Researcher: Which surface does the binder cover? The target is a small CPxCG-related zinc finger protein from Halobacteria.

Target sequence: MSDAGPTFECARCGATFDTGTSHTELVRRDFVDRPRPSKIERLCPDCWRAYVDDFLDRDFEAELAAYEAEPEA

Starting binder, a 92-residue minibinder: GLSLKRVEEVIAEIRRRADDPSYEVYAFPDERGDFWIVAYNPNTDRAISAVFPNGEPDPDGVPIFVLSEDEYSRRVIRYLMRLVRRYLRRLR

Modelled complex:
Amino acid sequence: MSDAGPTFECARCGATFDTGTSHTELVRRDFVDRPRPSKIERLCPDCWRAYVDDFLDRDFEAELAAYEAEPEA
Amino acid sequence: GLSLKRVEEVIAEIRRRADDPSYEVYAFPDERGDFWIVAYNPNTDRAISAVFPNGEPDPDGVPIFVLSEDEYSRRVIRYLMRLVRRYLRRLR
């Protein structure tokens, strides 16, 4: 029972977080030939970062850091 | 390859989740070849995004990222909007 209000479980690591904790919703939907109802999975910040790197097959954190180091054009 | 119909289906899902006509939606390839869909709300600085790696349709469906107000999400939004601006300049 939550004393601080609603919670979510991270779909990747299984830990429980308050919904006030920063998180990203991952909505999965099959749009190819057989549309299905949306499945909503919530990821805590660490798992969201790991998911993006794996999904895009790139070091996304390094790309963000490189962008932030560039002067504005 | 990735069809216009597929892109439009994902945009429609993003618009349903946004439920706010202020979102501006952009669909574009980046320089690495990934195809992005970015919905950005200039009134709230929030965004909803999807991406097709290598511009290929995803047979298991495409994840839609609802970006929040946390610092990591804000960094991601700033990066995506730079990609949007870069793409728009190429169209001119």

Modeller: It covers an exposed strand, around target Glu25 and Val27, and a helical face bearing Trp48, Phe55, Phe60 and Leu64, bordered by charged residues. All structures and binding changes here are computer predictions, not measurements.

Researcher: Taking the starting binder as the current lead, does predicted binding go down after the swaps p.Ser68Tyr + p.Arg75His?

Modeller: Yes, sharply. In the lead, binder Ser68 hydrogen-bonds to the backbone of target His23, and Arg75 forms salt bridges with target Glu61 and Glu68. The variant cannot be placed reliably. Tyrosine may crowd the loop, and histidine is shorter and mostly uncharged, so either could be responsible.

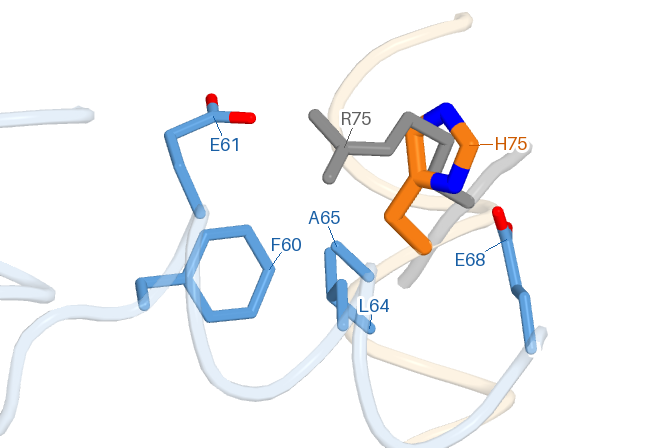
Binder p.Arg75His near target Glu61, Leu64 and Glu68, with the old side chain gray, the new one orange and target residues blue. Here and below, any dashes link polar atoms that lie close in one sampled model; only those that persist from model to model count as bonds in the text.

Researcher: Does the p.Arg16His + p.Val51Met variant lose predicted affinity?

Modeller: No, it is roughly preserved. Binder His16 no longer puts a positive charge near target Arg29, but forms no lasting contact. Met51 rests on target Phe55 and Leu56 as valine does, so this patch seems to accept a longer nonpolar side chain.

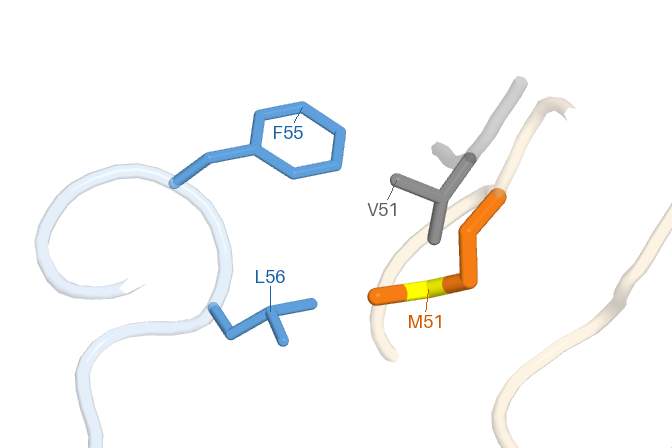
Binder p.Val51Met beside target Phe55 and Leu56.

Researcher: I need a binder at least as good as the current lead. Does p.Asp70Glu + p.Arg75Ala clear that bar?

Modeller: No, it is predicted to fall far short, with no dependable binding arrangement. Binder Asp70 normally lies against target Ser22, and alanine cannot supply Arg75's salt bridges. Two large drops now involve Arg75, which suggests it matters, though neither isolates it.

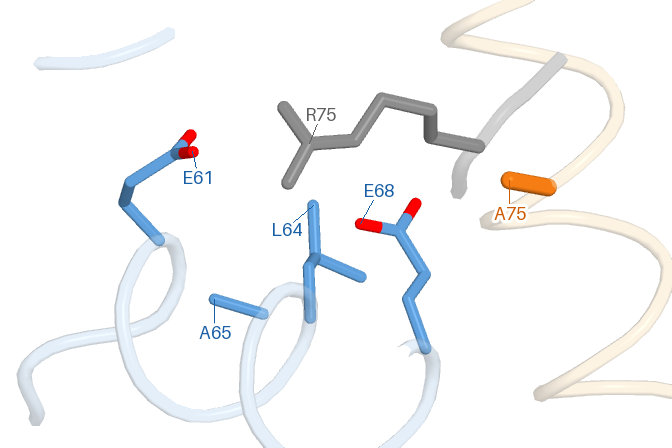
Binder p.Arg75Ala, overlaid on the earlier design's pose, near target Glu61, Leu64 and Glu68.

Researcher: Claim: p.Val66Ile + p.Val76Leu binds better than the current lead. Agree or disagree?

Modeller: Agree, it is predicted to bind better and becomes the current lead. Binder Ile66 keeps the backbone hydrogen bond to target Glu25, while its packing shifts from Glu25 to Val27. Leu76 reaches target Trp48 as well as Phe60. Larger nonpolar side chains plausibly fill the space better, but their separate contributions are unknown.

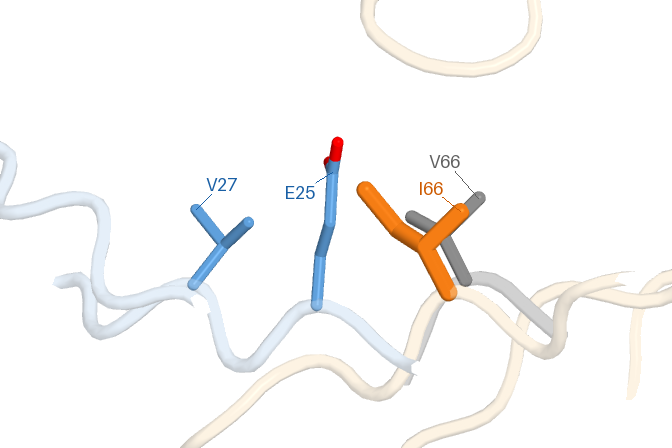
Binder p.Val66Ile beside target Glu25 and Val27.

Researcher: After p.Tyr72Phe, does binding go down?

Modeller: No, predicted binding goes up, and this becomes the current lead. Binder Phe72 retains tyrosine's contacts with target Trp48, Arg49 and Leu64 and adds Val52 and Phe60. Without the hydroxyl, the ring probably settles better into this largely hydrophobic pocket. Binder Ser73 also gains a hydrogen bond to target Trp48, which Leu76 stops touching.

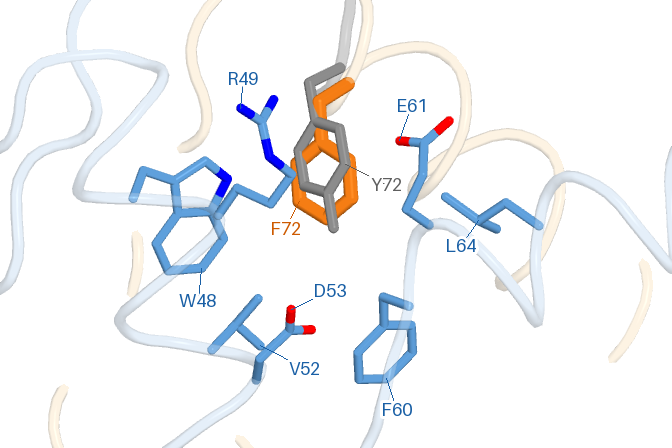
Binder p.Tyr72Phe among target Trp48, Arg49, Val52, Phe60 and Leu64.

Researcher: Does p.Arg32Trp + p.Pro53Phe lose affinity?

Modeller: Yes, the predicted loss is large. In the lead, binder Arg32 lies against target Arg58 and pairs with Glu63, while Pro53 sits on target Phe55 and Leu56. The variant has no trustworthy placement, so its contacts explain nothing. Either bulky ring might disturb its loop.

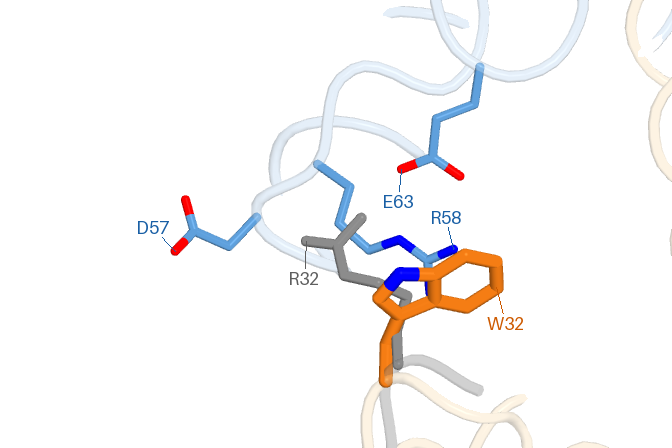
Binder p.Arg32Trp near target Asp57, Arg58 and Glu63.

Researcher: Does p.Arg16Asp + p.Asp60Glu at least equal the current lead?

Modeller: Yes, it roughly matches it in the prediction, and the lead stays. Binder Asp16 removes the like charge beside target Arg29 without forming a stable salt bridge. Binder position 60 only grazes the target loop around Arg29 with either acid.

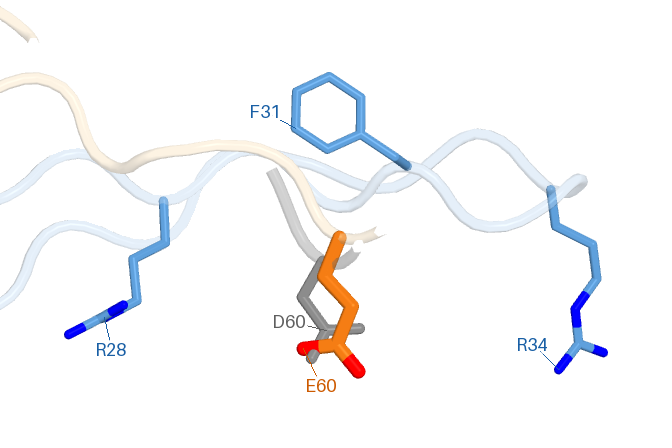
Binder p.Asp60Glu near target Arg28, Phe31 and Arg34.

Researcher: Claim: p.Arg6Leu is a better binder than the current lead. Agree?

Modeller: Disagree; predicted binding is about equal. Both arginine and leucine at binder position 6 lean on target Phe31. Leucine suits an aromatic neighbour, but arginine's long hydrocarbon stem may serve equally well.

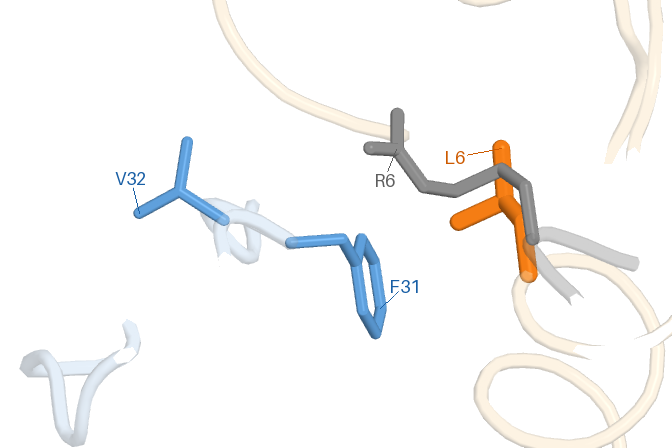
Binder p.Arg6Leu beside target Phe31 and Val32.

Researcher: Does binding weaken after p.Ser68Gly + p.Glu69Asp?

Modeller: No, it is predicted to strengthen, making this the current lead. Binder Ser68 rests against target Ser22 and His23, whereas Gly68 hydrogen-bonds through its backbone to His23 and Thr24. Binder Glu69 only brushes target Ser22, whereas Asp69 hydrogen-bonds to it, as Asp70 now does too. Glycine's flexibility and the shorter acid may together let the loop fit closer.

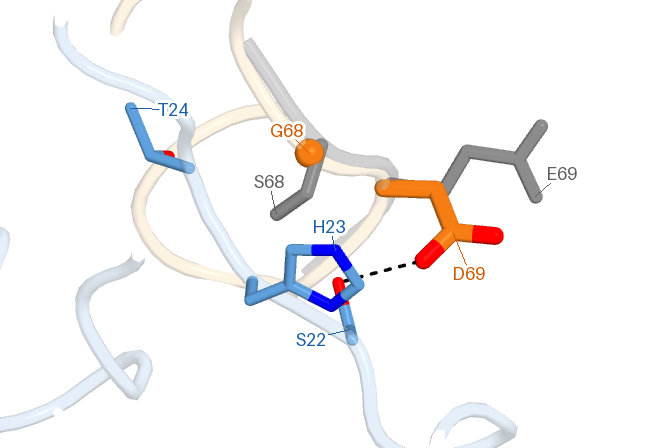
Binder p.Ser68Gly + p.Glu69Asp beside target Ser22, His23 and Thr24.

Researcher: Does p.Glu13Asp cost any affinity?

Modeller: No, predicted affinity holds about steady. Binder Glu13 has no persistent contact in the current lead, while Asp13 forms a salt bridge with target Arg29. Exposed charge pairs compete with water, which may explain the lack of benefit.

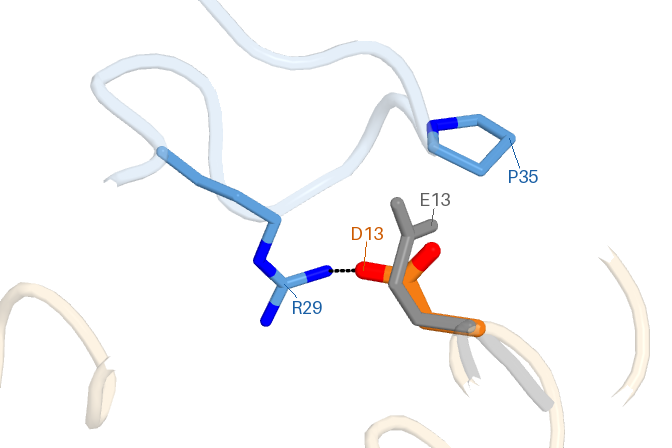
Binder p.Glu13Asp near target Arg29 and Pro35.

Researcher: Does p.Phe72Tyr + p.Tyr79Ser meet the bar set by the current lead?

Modeller: No, its predicted binding falls far below it. Binder Tyr72 keeps target Trp48 and Arg49 but loses Val52, Phe60 and Leu64. Ser79 gives up tyrosine's hydrogen bond to target Arg58 and hardly reaches Leu64 and Tyr67. The earlier single swap at 72 suggests the hydroxyl accounts for some of the drop, and losing the ring at 79 probably adds to it.

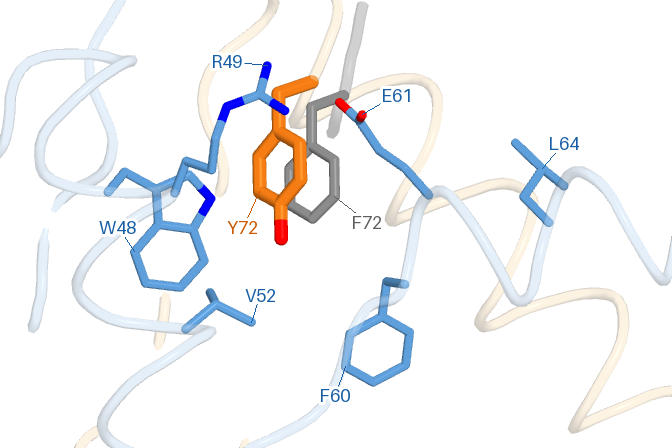
Binder p.Phe72Tyr among target Trp48, Arg49, Val52, Phe60 and Leu64.

Researcher: Claim: p.Ala39Gly + p.Pro57Val outdoes the current lead. Agree or disagree?

Modeller: Disagree; the two are predicted to bind about equally. Neither binder position, 39 in a strand or 57 in a loop, touches the target consistently before or after.

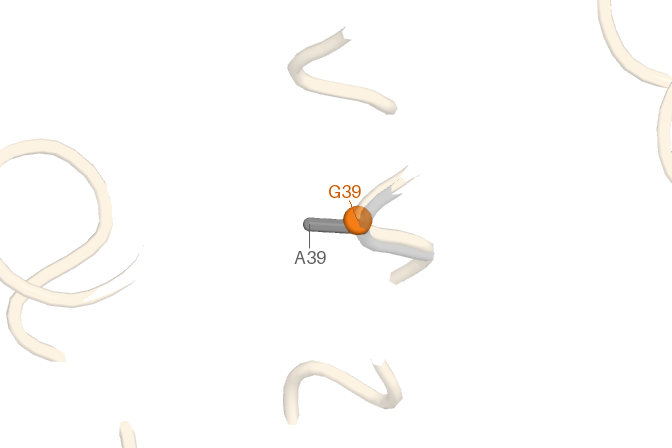
Binder p.Ala39Gly, with no target residue close enough to draw.

Researcher: With p.Pro57Val alone, does binding go down?

Modeller: No, it stays level in the prediction. Binder Val57 now touches target Phe31, unlike proline, and so do Arg6 and Val62. Extra packing on that loop residue appears to count for little.

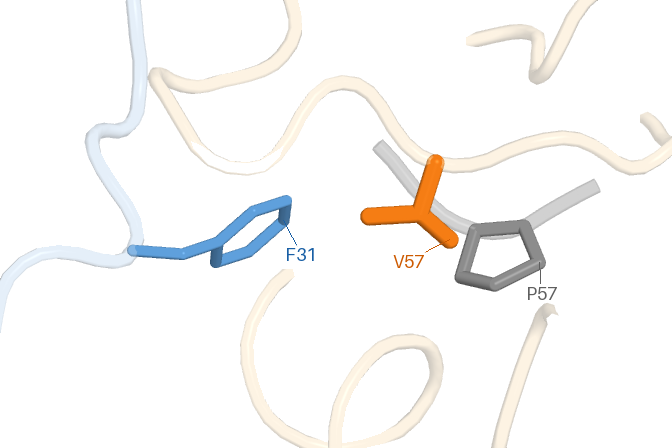
Binder p.Pro57Val beside target Phe31.

Researcher: Does p.Arg6Gln + p.Glu13Asp lose affinity?

Modeller: No, it is expected to remain similar. Binder position 6 has no regular contact with either side chain, and Asp13 again pairs with target Arg29. These positions on the binder's first helix seem tolerant.

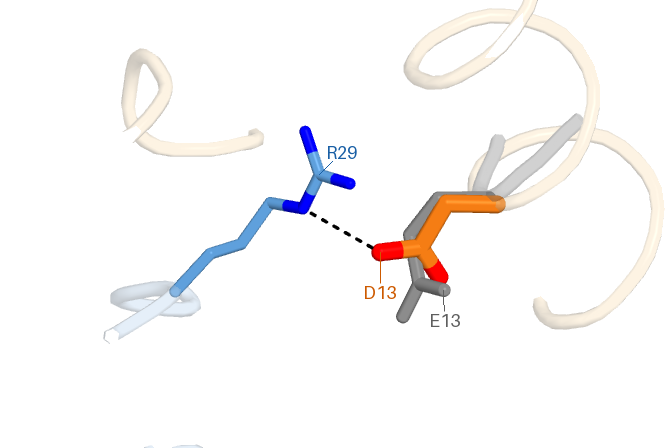
Binder p.Glu13Asp beside target Arg29.

Researcher: Is p.Asp58Pro at least as good as the current lead?

Modeller: Yes, it is predicted to match it, without replacing it. Binder Asp58 makes no lasting contact, while Pro58 lays its nonpolar ring on target Phe55. Several binder residues already cover that side chain, so another may add little.

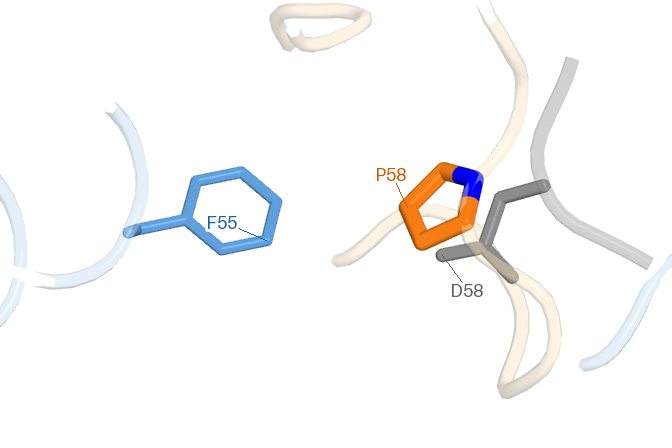
Binder p.Asp58Pro beside target Phe55.

Researcher: Claim: p.Val51Thr + p.Arg82Met binds better than the current lead. Agree?

Modeller: Disagree; it is predicted to bind worse. Binder Thr51 keeps target Phe55 but loses Leu56. Met82 keeps target Tyr67 but loses arginine's contact with Glu72 and its hydrogen bond to the Pro71 backbone. A hydroxyl on a hydrophobic patch, or a lost positive charge by an acidic tail, could each explain it.

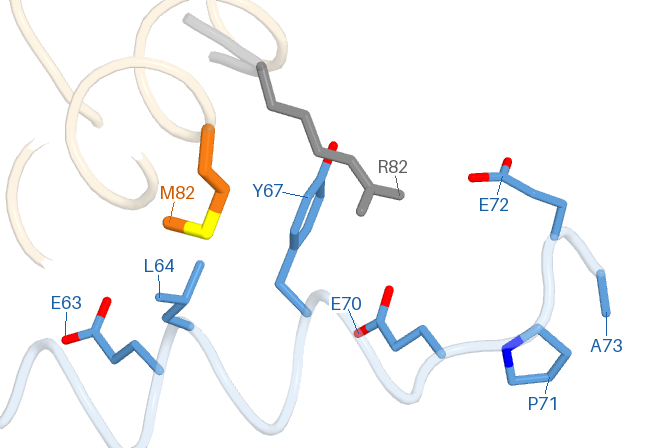
Binder p.Arg82Met near target Tyr67, Glu70, Pro71 and Glu72.

Researcher: After p.Arg32Asp + p.Val62Trp, does binding drop?

Modeller: No, predicted binding is about level. Binder Asp32 turns a like-charge encounter with target Arg58 into a salt bridge, but sits near the negative Glu63, so the effects may cancel. Binder Trp62 reaches target Phe55, where valine has no regular contact. Arginine at 32 therefore seems dispensable, at least in this pairing.

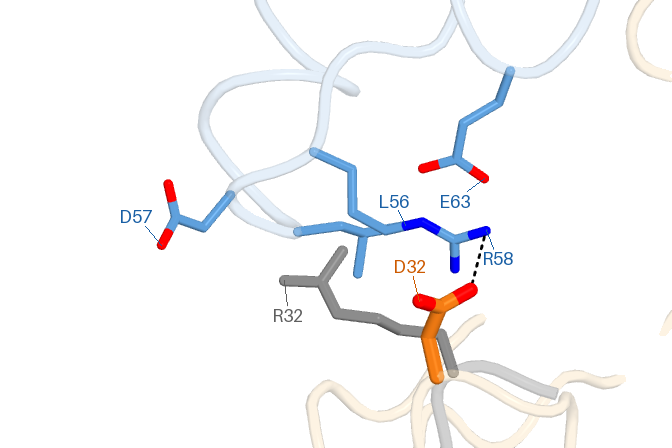
Binder p.Arg32Asp near target Asp57, Arg58 and Glu63.

Researcher: Does p.Leu67Lys lose affinity?

Modeller: Yes, a loss is predicted. Binder Lys67 still touches target Trp48, as leucine does, but neighbouring Gly68 loses its hydrogen bond to target Thr24. A charged, flexible side chain probably fits this aromatic surface less well and may unsettle the loop.

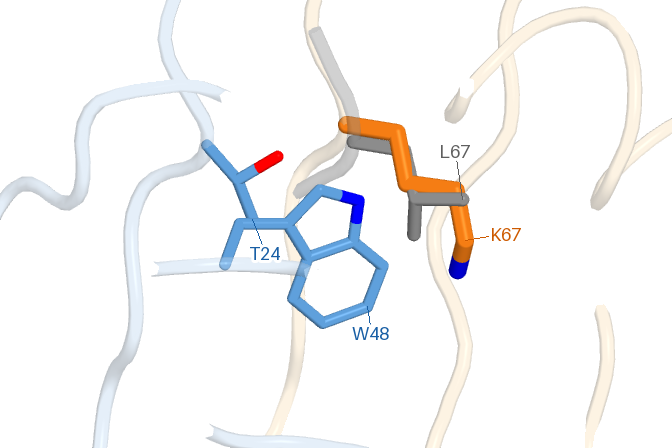
Binder p.Leu67Lys beside target Thr24 and Trp48.

Researcher: Which design comes out best overall?

Modeller: The one carrying p.Val66Ile + p.Ser68Gly + p.Glu69Asp + p.Tyr72Phe + p.Val76Leu. It is predicted to bind far better than the start, with a confidently modelled interface.

Final binder: GLSLKRVEEVIAEIRRRADDPSYEVYAFPDERGDFWIVAYNPNTDRAISAVFPNGEPDPDGVPIFILGDDEFSRRLIRYLMRLVRRYLRRLR

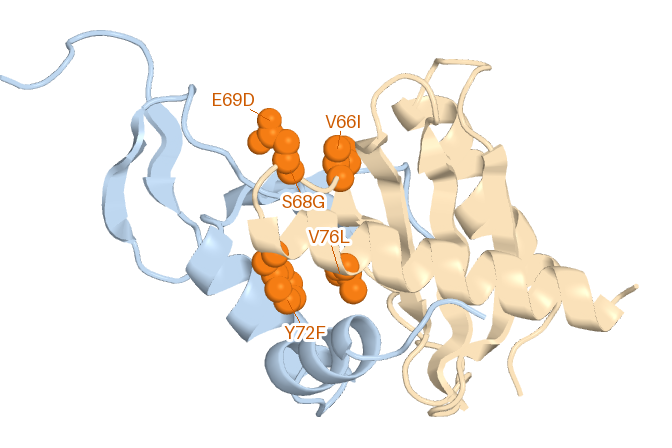
The final complex, with the target pale blue, the binder pale orange and side chains that differ from the start as orange spheres.

Researcher: So what does this target want from a binder?

Modeller: The predictions favor nonpolar cover over its helical face. That means phenylalanine at binder 72 in the pocket lined by target Trp48, Val52, Phe60 and Leu64, with Phe65, Leu67 and Leu76 nearby, and hydrophobic binder residues at 36, 51 and 53 over target Phe55 and Leu56. They also favor backbone pairing of binder Ile64 and Ile66 with target Val27 and Glu25, followed by a compact Gly68 and Asp69 loop that hydrogen-bonds to target Ser22 through Thr24.

Around that core, they favor keeping binder Arg75 against target Glu61 and Glu68, Tyr79 against target Leu64 and Tyr67, and Arg82 by the acidic tail, though that evidence comes from paired swaps. Extra contacts with target Arg29 or Phe31 bring little predicted gain. The clearest things to avoid are a hydroxyl on the ring at binder 72 and lysine at 67. Less certain risks are a polar residue at 51 and bulky aromatics at loop positions 32, 53 and 68.